Changes to a nanobody modelled against a homeodomain-like domain

The starting design was a nanobody (VHH) of 125 residues, set against a largely helical surface of a homeodomain-like domain. All structures and binding changes here were computed, and none was measured at the bench. Residues are numbered sequentially along each chain, not by an antibody scheme.

Target: MSNPKHDWYGHAVKQVKKYPDKLIAENTAQSALWMYAINKAIKQTEGMDNGEDRMKAVQLVYFEDRYTIAGAADKLGYAEMTIRRWLSAFANLAGEYAGY

Starting design: QVQLQESGGGLVQPGGSLRLSCAASGFFSLMKSVGWFRQAPGKEREFVAASTLSDGSTNYADSVKGRFTISTDNAKNTVYLQMNSLNSGDTAVYYCAASYVKPLRYPPPLAFTYWGQGTQVTVSS

Backbone model:
Amino acid sequence: MSNPKHDWYGHAVKQVKKYPDKLIAENTAQSALWMYAINKAIKQTEGMDNGEDRMKAVQLVYFEDRYTIAGAADKLGYAEMTIRRWLSAFANLAGEYAGY
Amino acid sequence: QVQLQESGGGLVQPGGSLRLSCAASGFFSLMKSVGWFRQAPGKEREFVAASTLSDGSTNYADSVKGRFTISTDNAKNTVYLQMNSLNSGDTAVYYCAASYVKPLRYPPPLAFTYWGQGTQVTVSS
Repeated sequence: MSNPKHDWYGHAVKQVKKYPDKLIAENTAQSALWMYAINKAIKQTEGMDNGEDRMKAVQLVYFEDRYTIAGAADKLGYAEMTIRRWLSAFANLAGEYAGY
Repeated sequence: QVQLQESGGGLVQPGGSLRLSCAASGFFSLMKSVGWFRQAPGKEREFVAASTLSDGSTNYADSVKGRFTISTDNAKNTVYLQMNSLNSGDTAVYYCAASYVKPLRYPPPLAFTYWGQGTQVTVSS
């Protein structure tokens, strides 16, 4: 049984996938807010249990946008559900820091 | 966490040279880029140089091209800034920075997640 996601979760994932280059290029007050929010989510995530591997998953799947969840799971040696949970937690943190 | 600590600043005469060092620790192996910024009193922090760690490509602010060189020693997790032909416009606190992503050509400070505390460079008149 998965946890319910916030209505804004899909929006947060889209913003995280723009980090940082596309957000910088947008050059709006809202994109600057998302830059701040994502930087805060990074720092918090690094402090969590498995923080290094959590951030590697975020980097491979969101920032580089070159790996599927399955590909990242294989590369990192974790179950797909673990990677999915870590990515969801990151996007939720970013959305919360962005004011949602 | 990534921790960055700058060193090598000081007082130098116009035309002189300095080499700044930035020692990195923590999750530095996850970083994709490093850079140097500087801030003079009463001014905003400005971009100086950046390097993409995977391929060594570099970007420089126009005001420092040909005079400054960013480099890294990946075995020591250390970033360097060689500064030659210094002038009074180079007087500032210099900051080392690191990011999980490759830099734009002229990345703004928001593109970088981690920062050192800075080292003062003063070019005497």

The binder sat on the target mainly through CDR1 and CDR3. In CDR1, Phe27 lay against the target's Glu46 and Glu52, Leu30 lay against Glu52 and Lys56, and Lys32 formed a salt bridge with Glu64. In CDR3, Tyr100 rested among the target's Ile42, Glu46, Met55 and Phe63, with Val101 nearby on Tyr19, Pro20 and Phe63. The binder's Leu104 and Pro108 covered the target's Ile24, and Leu110 reached its Met35. At the end of the loop, Thr113 and Tyr114 met the target helix that carries Asn39, Ile42, Lys43 and Glu46.

Trial 1. With L30F engineered into this binder, the target was predicted to find it a looser partner. Leu30 in CDR1 had rested against the target's Glu52 and Lys56, with a backbone hydrogen bond to Gln59. The variant could not be placed reliably, so a rigid ring may have been too bulky for this spot. The starting design remained the current lead.

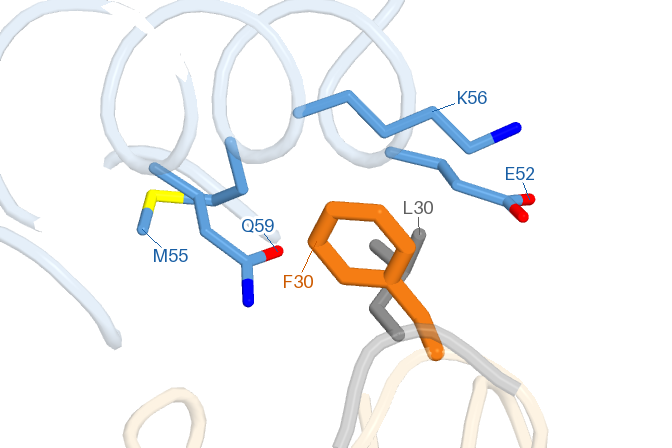
L30F beside the target's Glu52, Met55, Lys56 and Gln59, with the old side chain gray, the new one orange and target residues blue. Only one of the repeated predictions is pictured each time, with dashes for its possible hydrogen bonds; the text goes by what most predictions agree on, which may be fewer bonds.

Trial 2. When F112I/T113K was introduced into the current lead, predicted binding declined sharply, and no dependable pose emerged. In CDR3, Phe112 had only grazed the target's Asn39, while Thr113 had hydrogen-bonded to Tyr19, Asn39 and the backbone of Lys43. A lysine so near the target's Lys43 could have been repelled, but the two changes were not separated. Neither was kept.

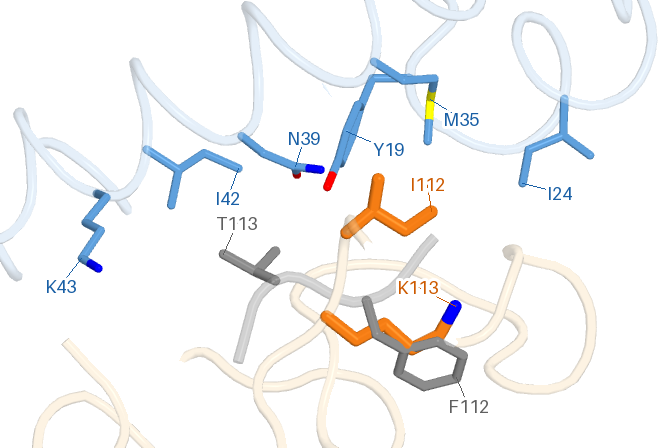
F112I/T113K with the target's Tyr19, Asn39, Ile42 and Lys43.

Trial 3. L30M/L104G: about the same predicted binding. Met30 preserved the contacts of the leucine and also reached the target's Met55, as a flexible hydrophobic chain might. Gly104 in CDR3 gave up packing against the target's Asp21 and Ile24 but made a backbone hydrogen bond to Asp21. Either both changes were mild or they offset each other, and the current lead stood.

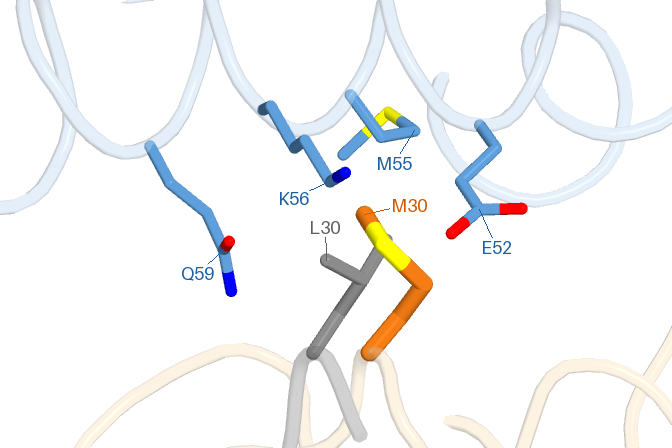
L30M with the target's Glu52, Met55, Lys56 and Gln59.

Trial 4. What the S54R/P103A variant did to predicted binding, relative to the current lead, was improve it. Neither position 54 in CDR2 nor position 103 in CDR3 touched the target consistently, before or after, so the contacts did not explain the gain. Removing a proline frees the backbone and might have let CDR3 settle differently. The pair was carried forward.

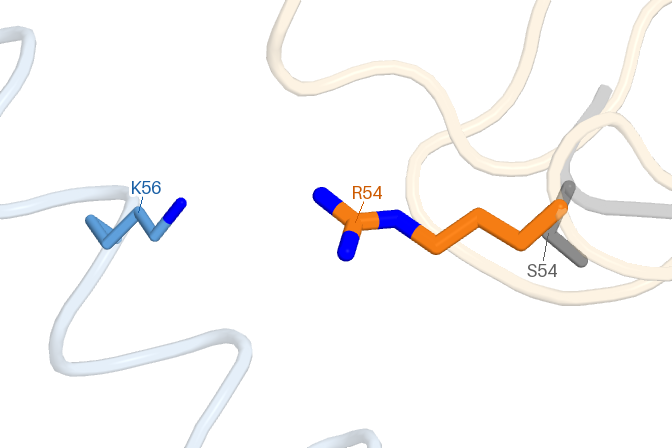
S54R with the target's Lys56.

Trial 5. As far as modelled binding went, K32M/S33L/V101Y/P107V was beneficial. Val101 had sat on the target's Pro20 and Phe63, whereas the larger Tyr101 spread over Pro20, Asp21 and Ile24. Met32 gave up the salt bridge to the target's Glu64 and only brushed Gln59. Positions 33 and 107 made no lasting contact in either form.

The neighbors shifted too. The binder's Tyr100 gained the target's Tyr19 but lost Met55 and its hydrogen bond to Glu46, and Leu30 traded Glu52 for Met55. The binder's Arg54 came near the like charge of the target's Arg66. The broader cover from Tyr101 was a plausible contributor, though this trial could not apportion credit. All four changes entered the current lead.

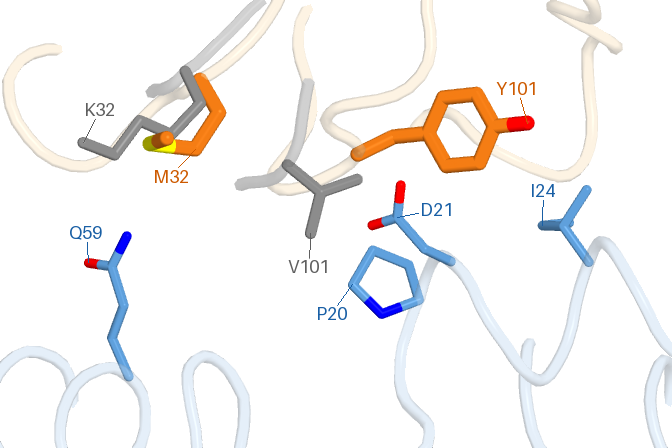
V101Y and K32M with the target's Pro20, Asp21, Ile24 and Gln59, the old binder laid onto the new pose.

Trial 6. Given L30P/K102G, the binder was predicted to be a much looser partner, and its pose became uncertain. Leu30 had lain on the target's Met55 and Lys56 and bonded through its backbone to Gln59, an arrangement proline could distort. Lys102 in CDR3 had formed a salt bridge with the target's Asp21, which glycine cannot do. Either loss might have mattered, and both changes were dropped.

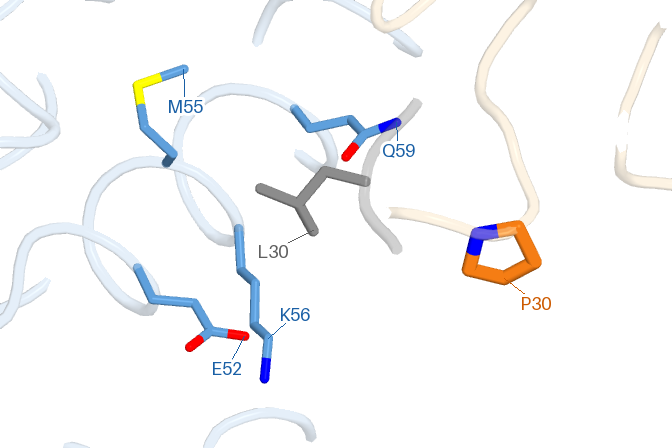
L30P with the target's Glu52, Met55, Lys56 and Gln59, the variant laid onto the earlier design's pose.

Trial 7. When Y100N went into the current lead, computed binding fell steeply. Tyr100 had been nested among the target's Tyr19, Pro20, Ile42, Gln59 and Phe63, a mostly hydrophobic patch. The asparagine variant had no convincing placement, probably because a small polar side chain could not cover that surface. Tyrosine stayed.

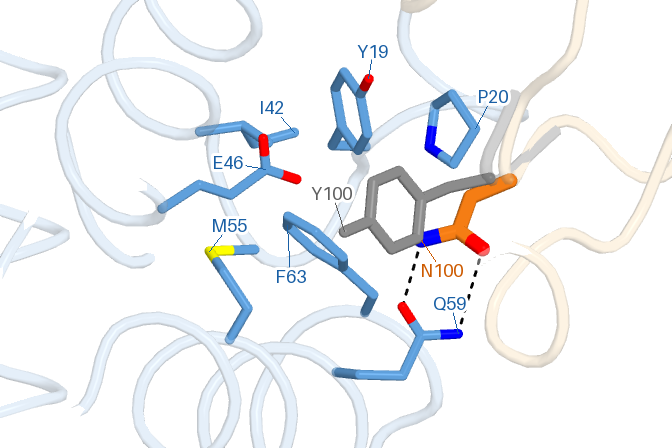
Y100N among the target's Tyr19, Pro20, Ile42, Gln59 and Phe63.

Trial 8. Y114V: a far worse binder by prediction. Tyr114 had lain along the target's Lys43 and Glu46 and hydrogen-bonded to Glu46. Valine has neither the reach nor the hydroxyl to do the same, which may be why no reliable pose was found. The change was discarded.

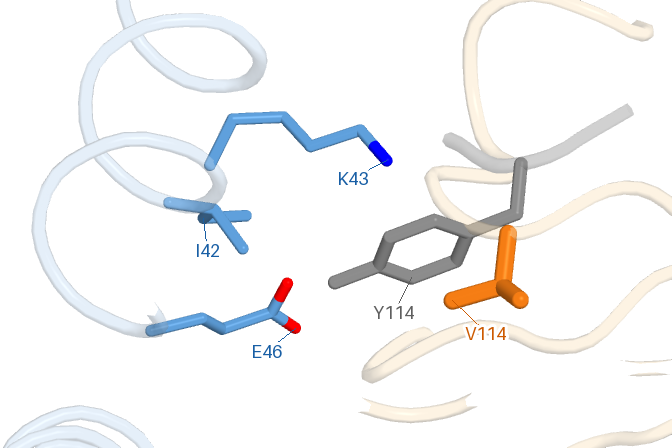
Y114V with the target's Ile42, Lys43 and Glu46.

Trial 9. The effect of Y106I/Y114G on predicted binding was to reduce it greatly. Ile106 lost the tyrosine's contact with the target's Ile24, and Gly114 left Lys43 and Glu46. The binder's Tyr100 moved from the target's Tyr19 and Pro20 toward Glu46 and Met55, and Lys102 lost its backbone bond to Asp21. The result agreed with trial 8 on the value of Tyr114, although position 106 may have shared the cost. The current lead was unchanged.

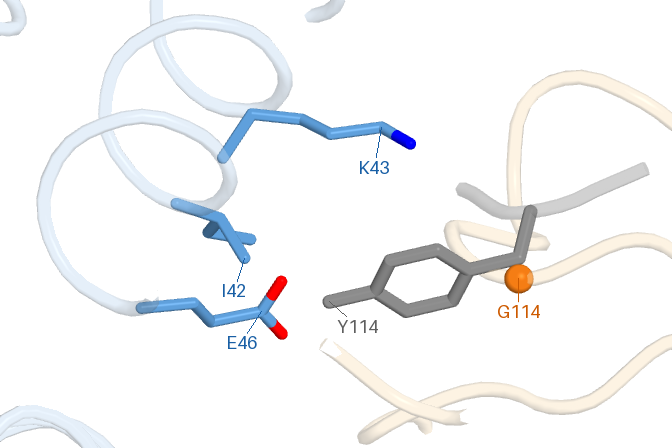
Y114G with the target's Ile42, Lys43 and Glu46.

Trial 10. For predicted binding, Y100S/L110V/F112L/Y114T was strongly detrimental. It removed both tyrosines whose replacement had already proved costly. It also shortened Leu110, which had lain on the target's Ile24, Ala32 and Met35, and replaced the ring of Phe112 near Asn39. The variant had no trustworthy pose, and the loss could not be pinned on one change. None was retained.

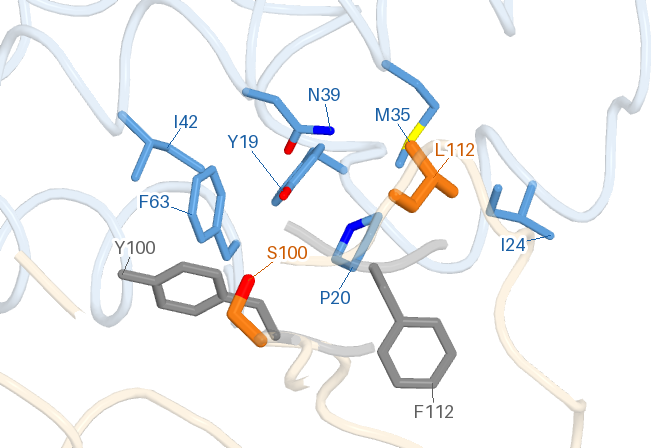
Y100S and F112L with the target's Tyr19, Pro20, Asn39, Ile42 and Phe63, the variant laid onto the earlier design's pose.

Trial 11. With R54K/K102L built in, the target was expected to find the binder a far looser partner. Leu102 kept the backbone hydrogen bond to the target's Asp21 but lost the salt bridge and side-chain packing there. Lys54 made no consistent contact, so it avoided the target's Arg66. Elsewhere, the binder's Tyr100 came off Pro20 and Leu110 came off Ile24. The missing charge pair seemed the likelier cause, though it was not tested alone. Both changes were set aside.

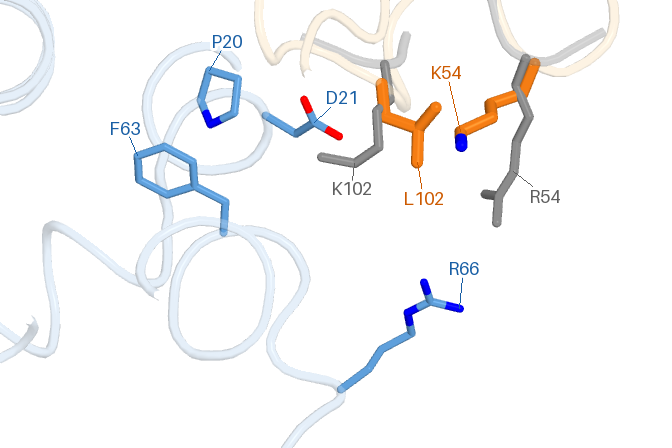
K102L and R54K with the target's Pro20, Asp21, Phe63 and Arg66.

Trial 12. When Y101V was introduced, restoring the starting residue, modelled binding declined sharply. Valine held on to the target's Pro20 but did not reach Asp21 or Ile24, and the binder's Leu110 also lost Ile24 while regaining a backbone bond to Asn39. This single reversal showed that the current lead depended on Tyr101, probably for the breadth of its ring. Tyrosine was kept.

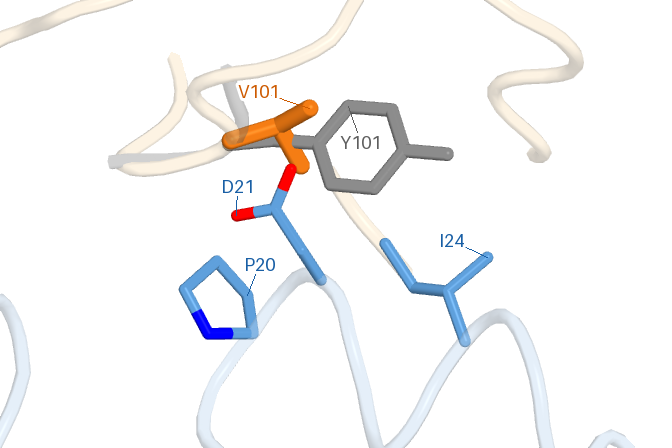
Y101V with the target's Pro20, Asp21 and Ile24.

Trial 13. L110Y: a much worse predicted binder. Leucine had fitted against the target's Ile24, Ala32 and Met35, whereas tyrosine touched only Met35. A hydrogen bond gained between the binder's Thr113 and the target's Asn39 did not compensate. This hydrophobic site appeared to suit a compact aliphatic chain better than a long, flat ring, and leucine remained.

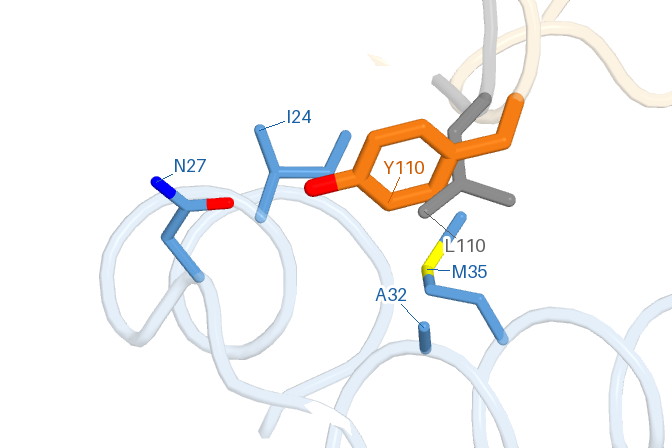
L110Y with the target's Ile24, Asn27, Ala32 and Met35.

Trial 14. What F112K did to computed binding was reduce it heavily, leaving no credible pose. Phe112 had hardly touched the target's Asn39, so direct contacts did not account for the loss. The ring may have supported the shape of CDR3, or the new charge may have been unwelcome near the target's Lys40 and Lys43. The change was rejected.

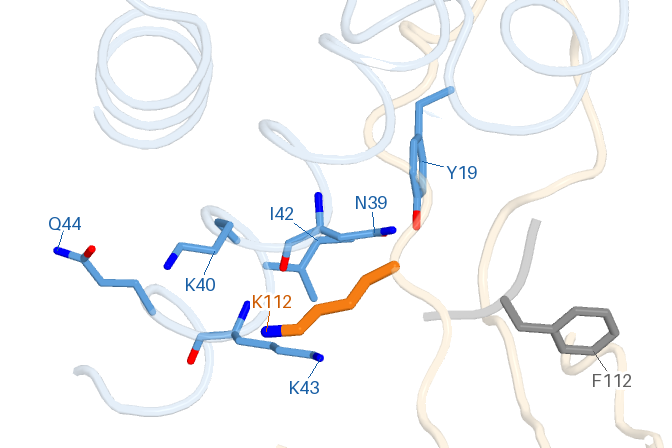
F112K with the target's Asn39, Lys40, Ile42 and Lys43, the variant laid onto the earlier design's pose.

Trial 15. As far as predicted binding went, S29R/P108Y was very detrimental. Ser29 in CDR1 had just skimmed the target's Glu52, and Pro108 in CDR3 had rested on Ile24. The variant could not be positioned with confidence. Exchanging a loop-stiffening proline for a bulky ring might have upset the fit around Ile24, but the arginine could not be excluded. Neither change was adopted.

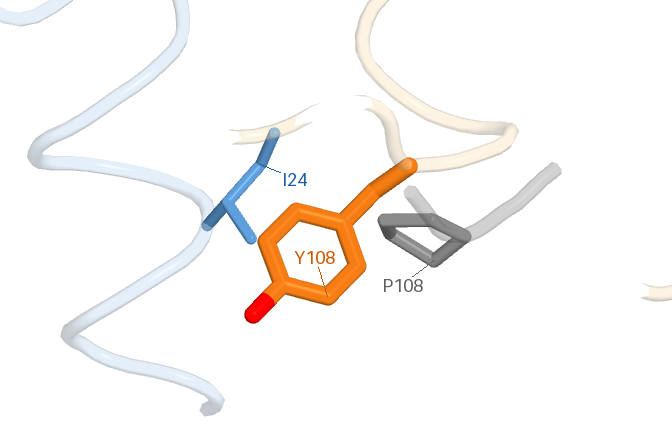
P108Y with the target's Ile24.

Trial 16. With T113I engineered into the binder, the target was predicted to find it a tighter partner. Thr113 had touched the target's Ile42 and hydrogen-bonded to Tyr19 and the backbone of Lys43. Isoleucine gave up those bonds and packed along Asn39, Ile42 and Lys43. It keeps threonine's branched shape while adding nonpolar surface, which seemed to suit this helix face better. The binder's Arg54 also gained a salt bridge to the target's Glu64, while Tyr114 stopped packing on Glu46 but kept its hydrogen bond. The variant became the current lead.

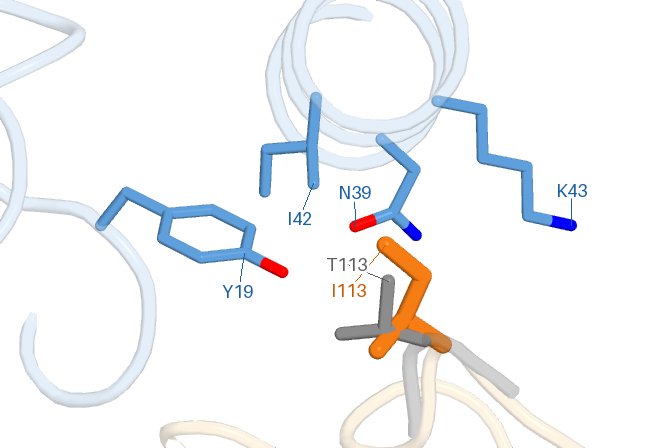
T113I with the target's Tyr19, Asn39, Ile42 and Lys43.

Trial 17. When S29N/R54F was introduced into the current lead, predicted binding held about steady. Asn29 grazed the target's Glu52 as serine had. Phe54 made no stable contact, losing both the salt bridge to the target's Glu64 and the unfavorable approach to Arg66. Those effects may have roughly cancelled. The changes were not carried forward.

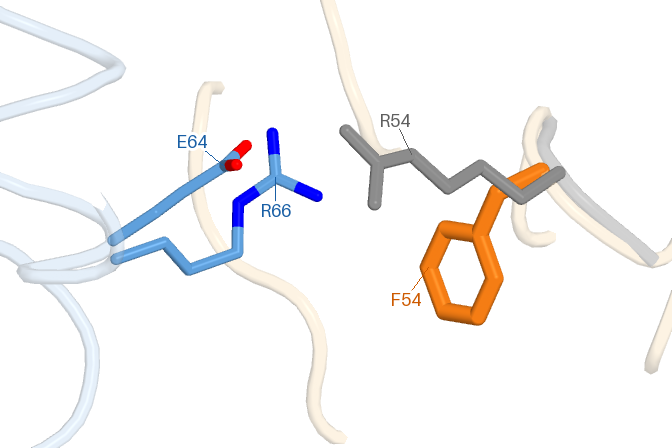
R54F with the target's Glu64 and Arg66.

Trial 18. Y106F/A111Y: a far worse binder in the prediction. Both original CDR3 residues had touched the target's Ile24. Phe106 lost that contact, while Tyr111 spread over Pro20, Asp21 and Ile24 and hydrogen-bonded to Asp21. Contacts also shifted in distant CDR1, where Phe27 left the target's Gly51 and Leu30 moved from Met55 to Glu52. The new ring may have crowded the patch used by Tyr101 and tilted the binder, though the hydroxyl lost at 106 could also have mattered. The current lead stood.

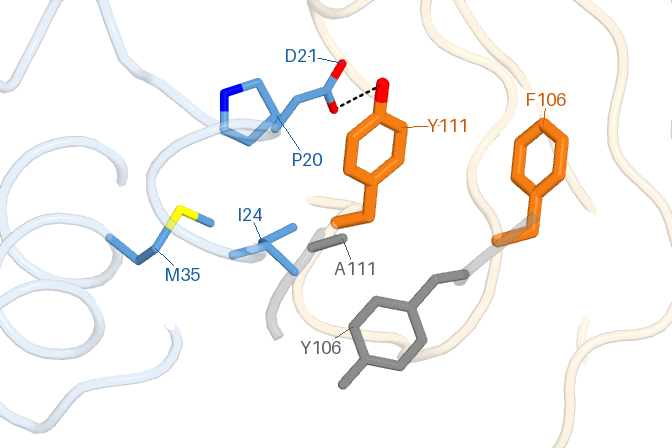
A111Y and Y106F with the target's Pro20, Asp21, Ile24 and Met35.

Trial 19. The M32E/R54S/Y101V/I113T variant reduced predicted binding greatly relative to the current lead. Glu32 put a negative charge close to the target's Glu64, which methionine had only brushed, and Ser54 lost the salt bridge to that residue. Val101 went back to the target's Tyr19, Pro20 and Phe63, leaving Asp21 and Ile24. Thr113 exchanged its packing along the helix for a hydrogen bond to Tyr19. The reversals at 101 and 113 each restored a residue that had fared worse in a single comparison, and charge repulsion may have added to the loss. None was kept.

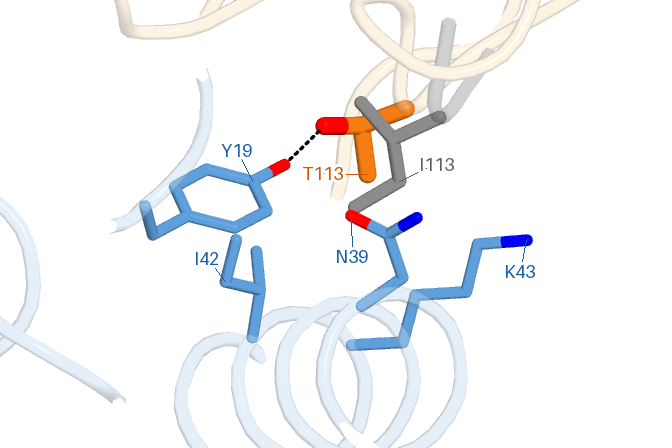
I113T with the target's Tyr19, Asn39, Ile42 and Lys43.

The best design overall was the one from trial 16, carrying K32M/S33L/S54R/V101Y/P103A/P107V/T113I. It was predicted to bind far better than the starting design, and its interface was modelled with confidence.

Final design: QVQLQESGGGLVQPGGSLRLSCAASGFFSLMMLVGWFRQAPGKEREFVAASTLRDGSTNYADSVKGRFTISTDNAKNTVYLQMNSLNSGDTAVYYCAASYYKALRYVPPLAFIYWGQGTQVTVSS

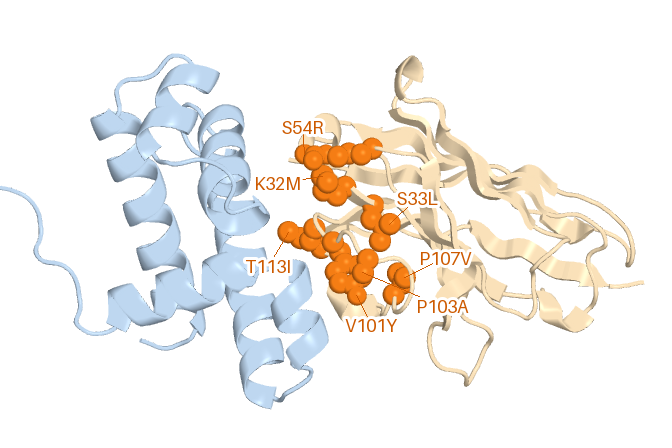
The whole final complex, with the target pale blue, the binder pale orange and side chains that differ from the start as orange spheres.

The predictions favored a binder whose CDR3 covered the target's nonpolar surfaces with closely fitted side chains. The clearest preferences came from single changes. They favored tyrosine at binder position 100 for the patch around the target's Tyr19, Pro20, Ile42 and Phe63, and tyrosine at 101 to span Pro20, Asp21 and Ile24. They also favored leucine at 110 beside the target's Ile24 and Ala32, isoleucine at 113 along Asn39, Ile42 and Lys43, and tyrosine at 114 to lie on Lys43 and bond to Glu46. Phe112 was worth keeping despite its slight contact.

Combined changes gave weaker support for a positive charge at binder position 102, opposite the target's Asp21, and for keeping Tyr106, Pro108 and a small residue at 111 around Ile24. In CDR1, leucine or methionine appeared to suit position 30, near the target's Met55 and Lys56. Position 54 seemed more tolerant, even where it made a salt bridge.

The predictions disfavored shrinking the tyrosines at 100, 101 or 114, putting an aromatic ring at 30 or 110, and placing lysine at 112. With less certainty, they also argued against proline at 30, lysine at 113 near the target's Lys43, and glutamate at 32 near its Glu64.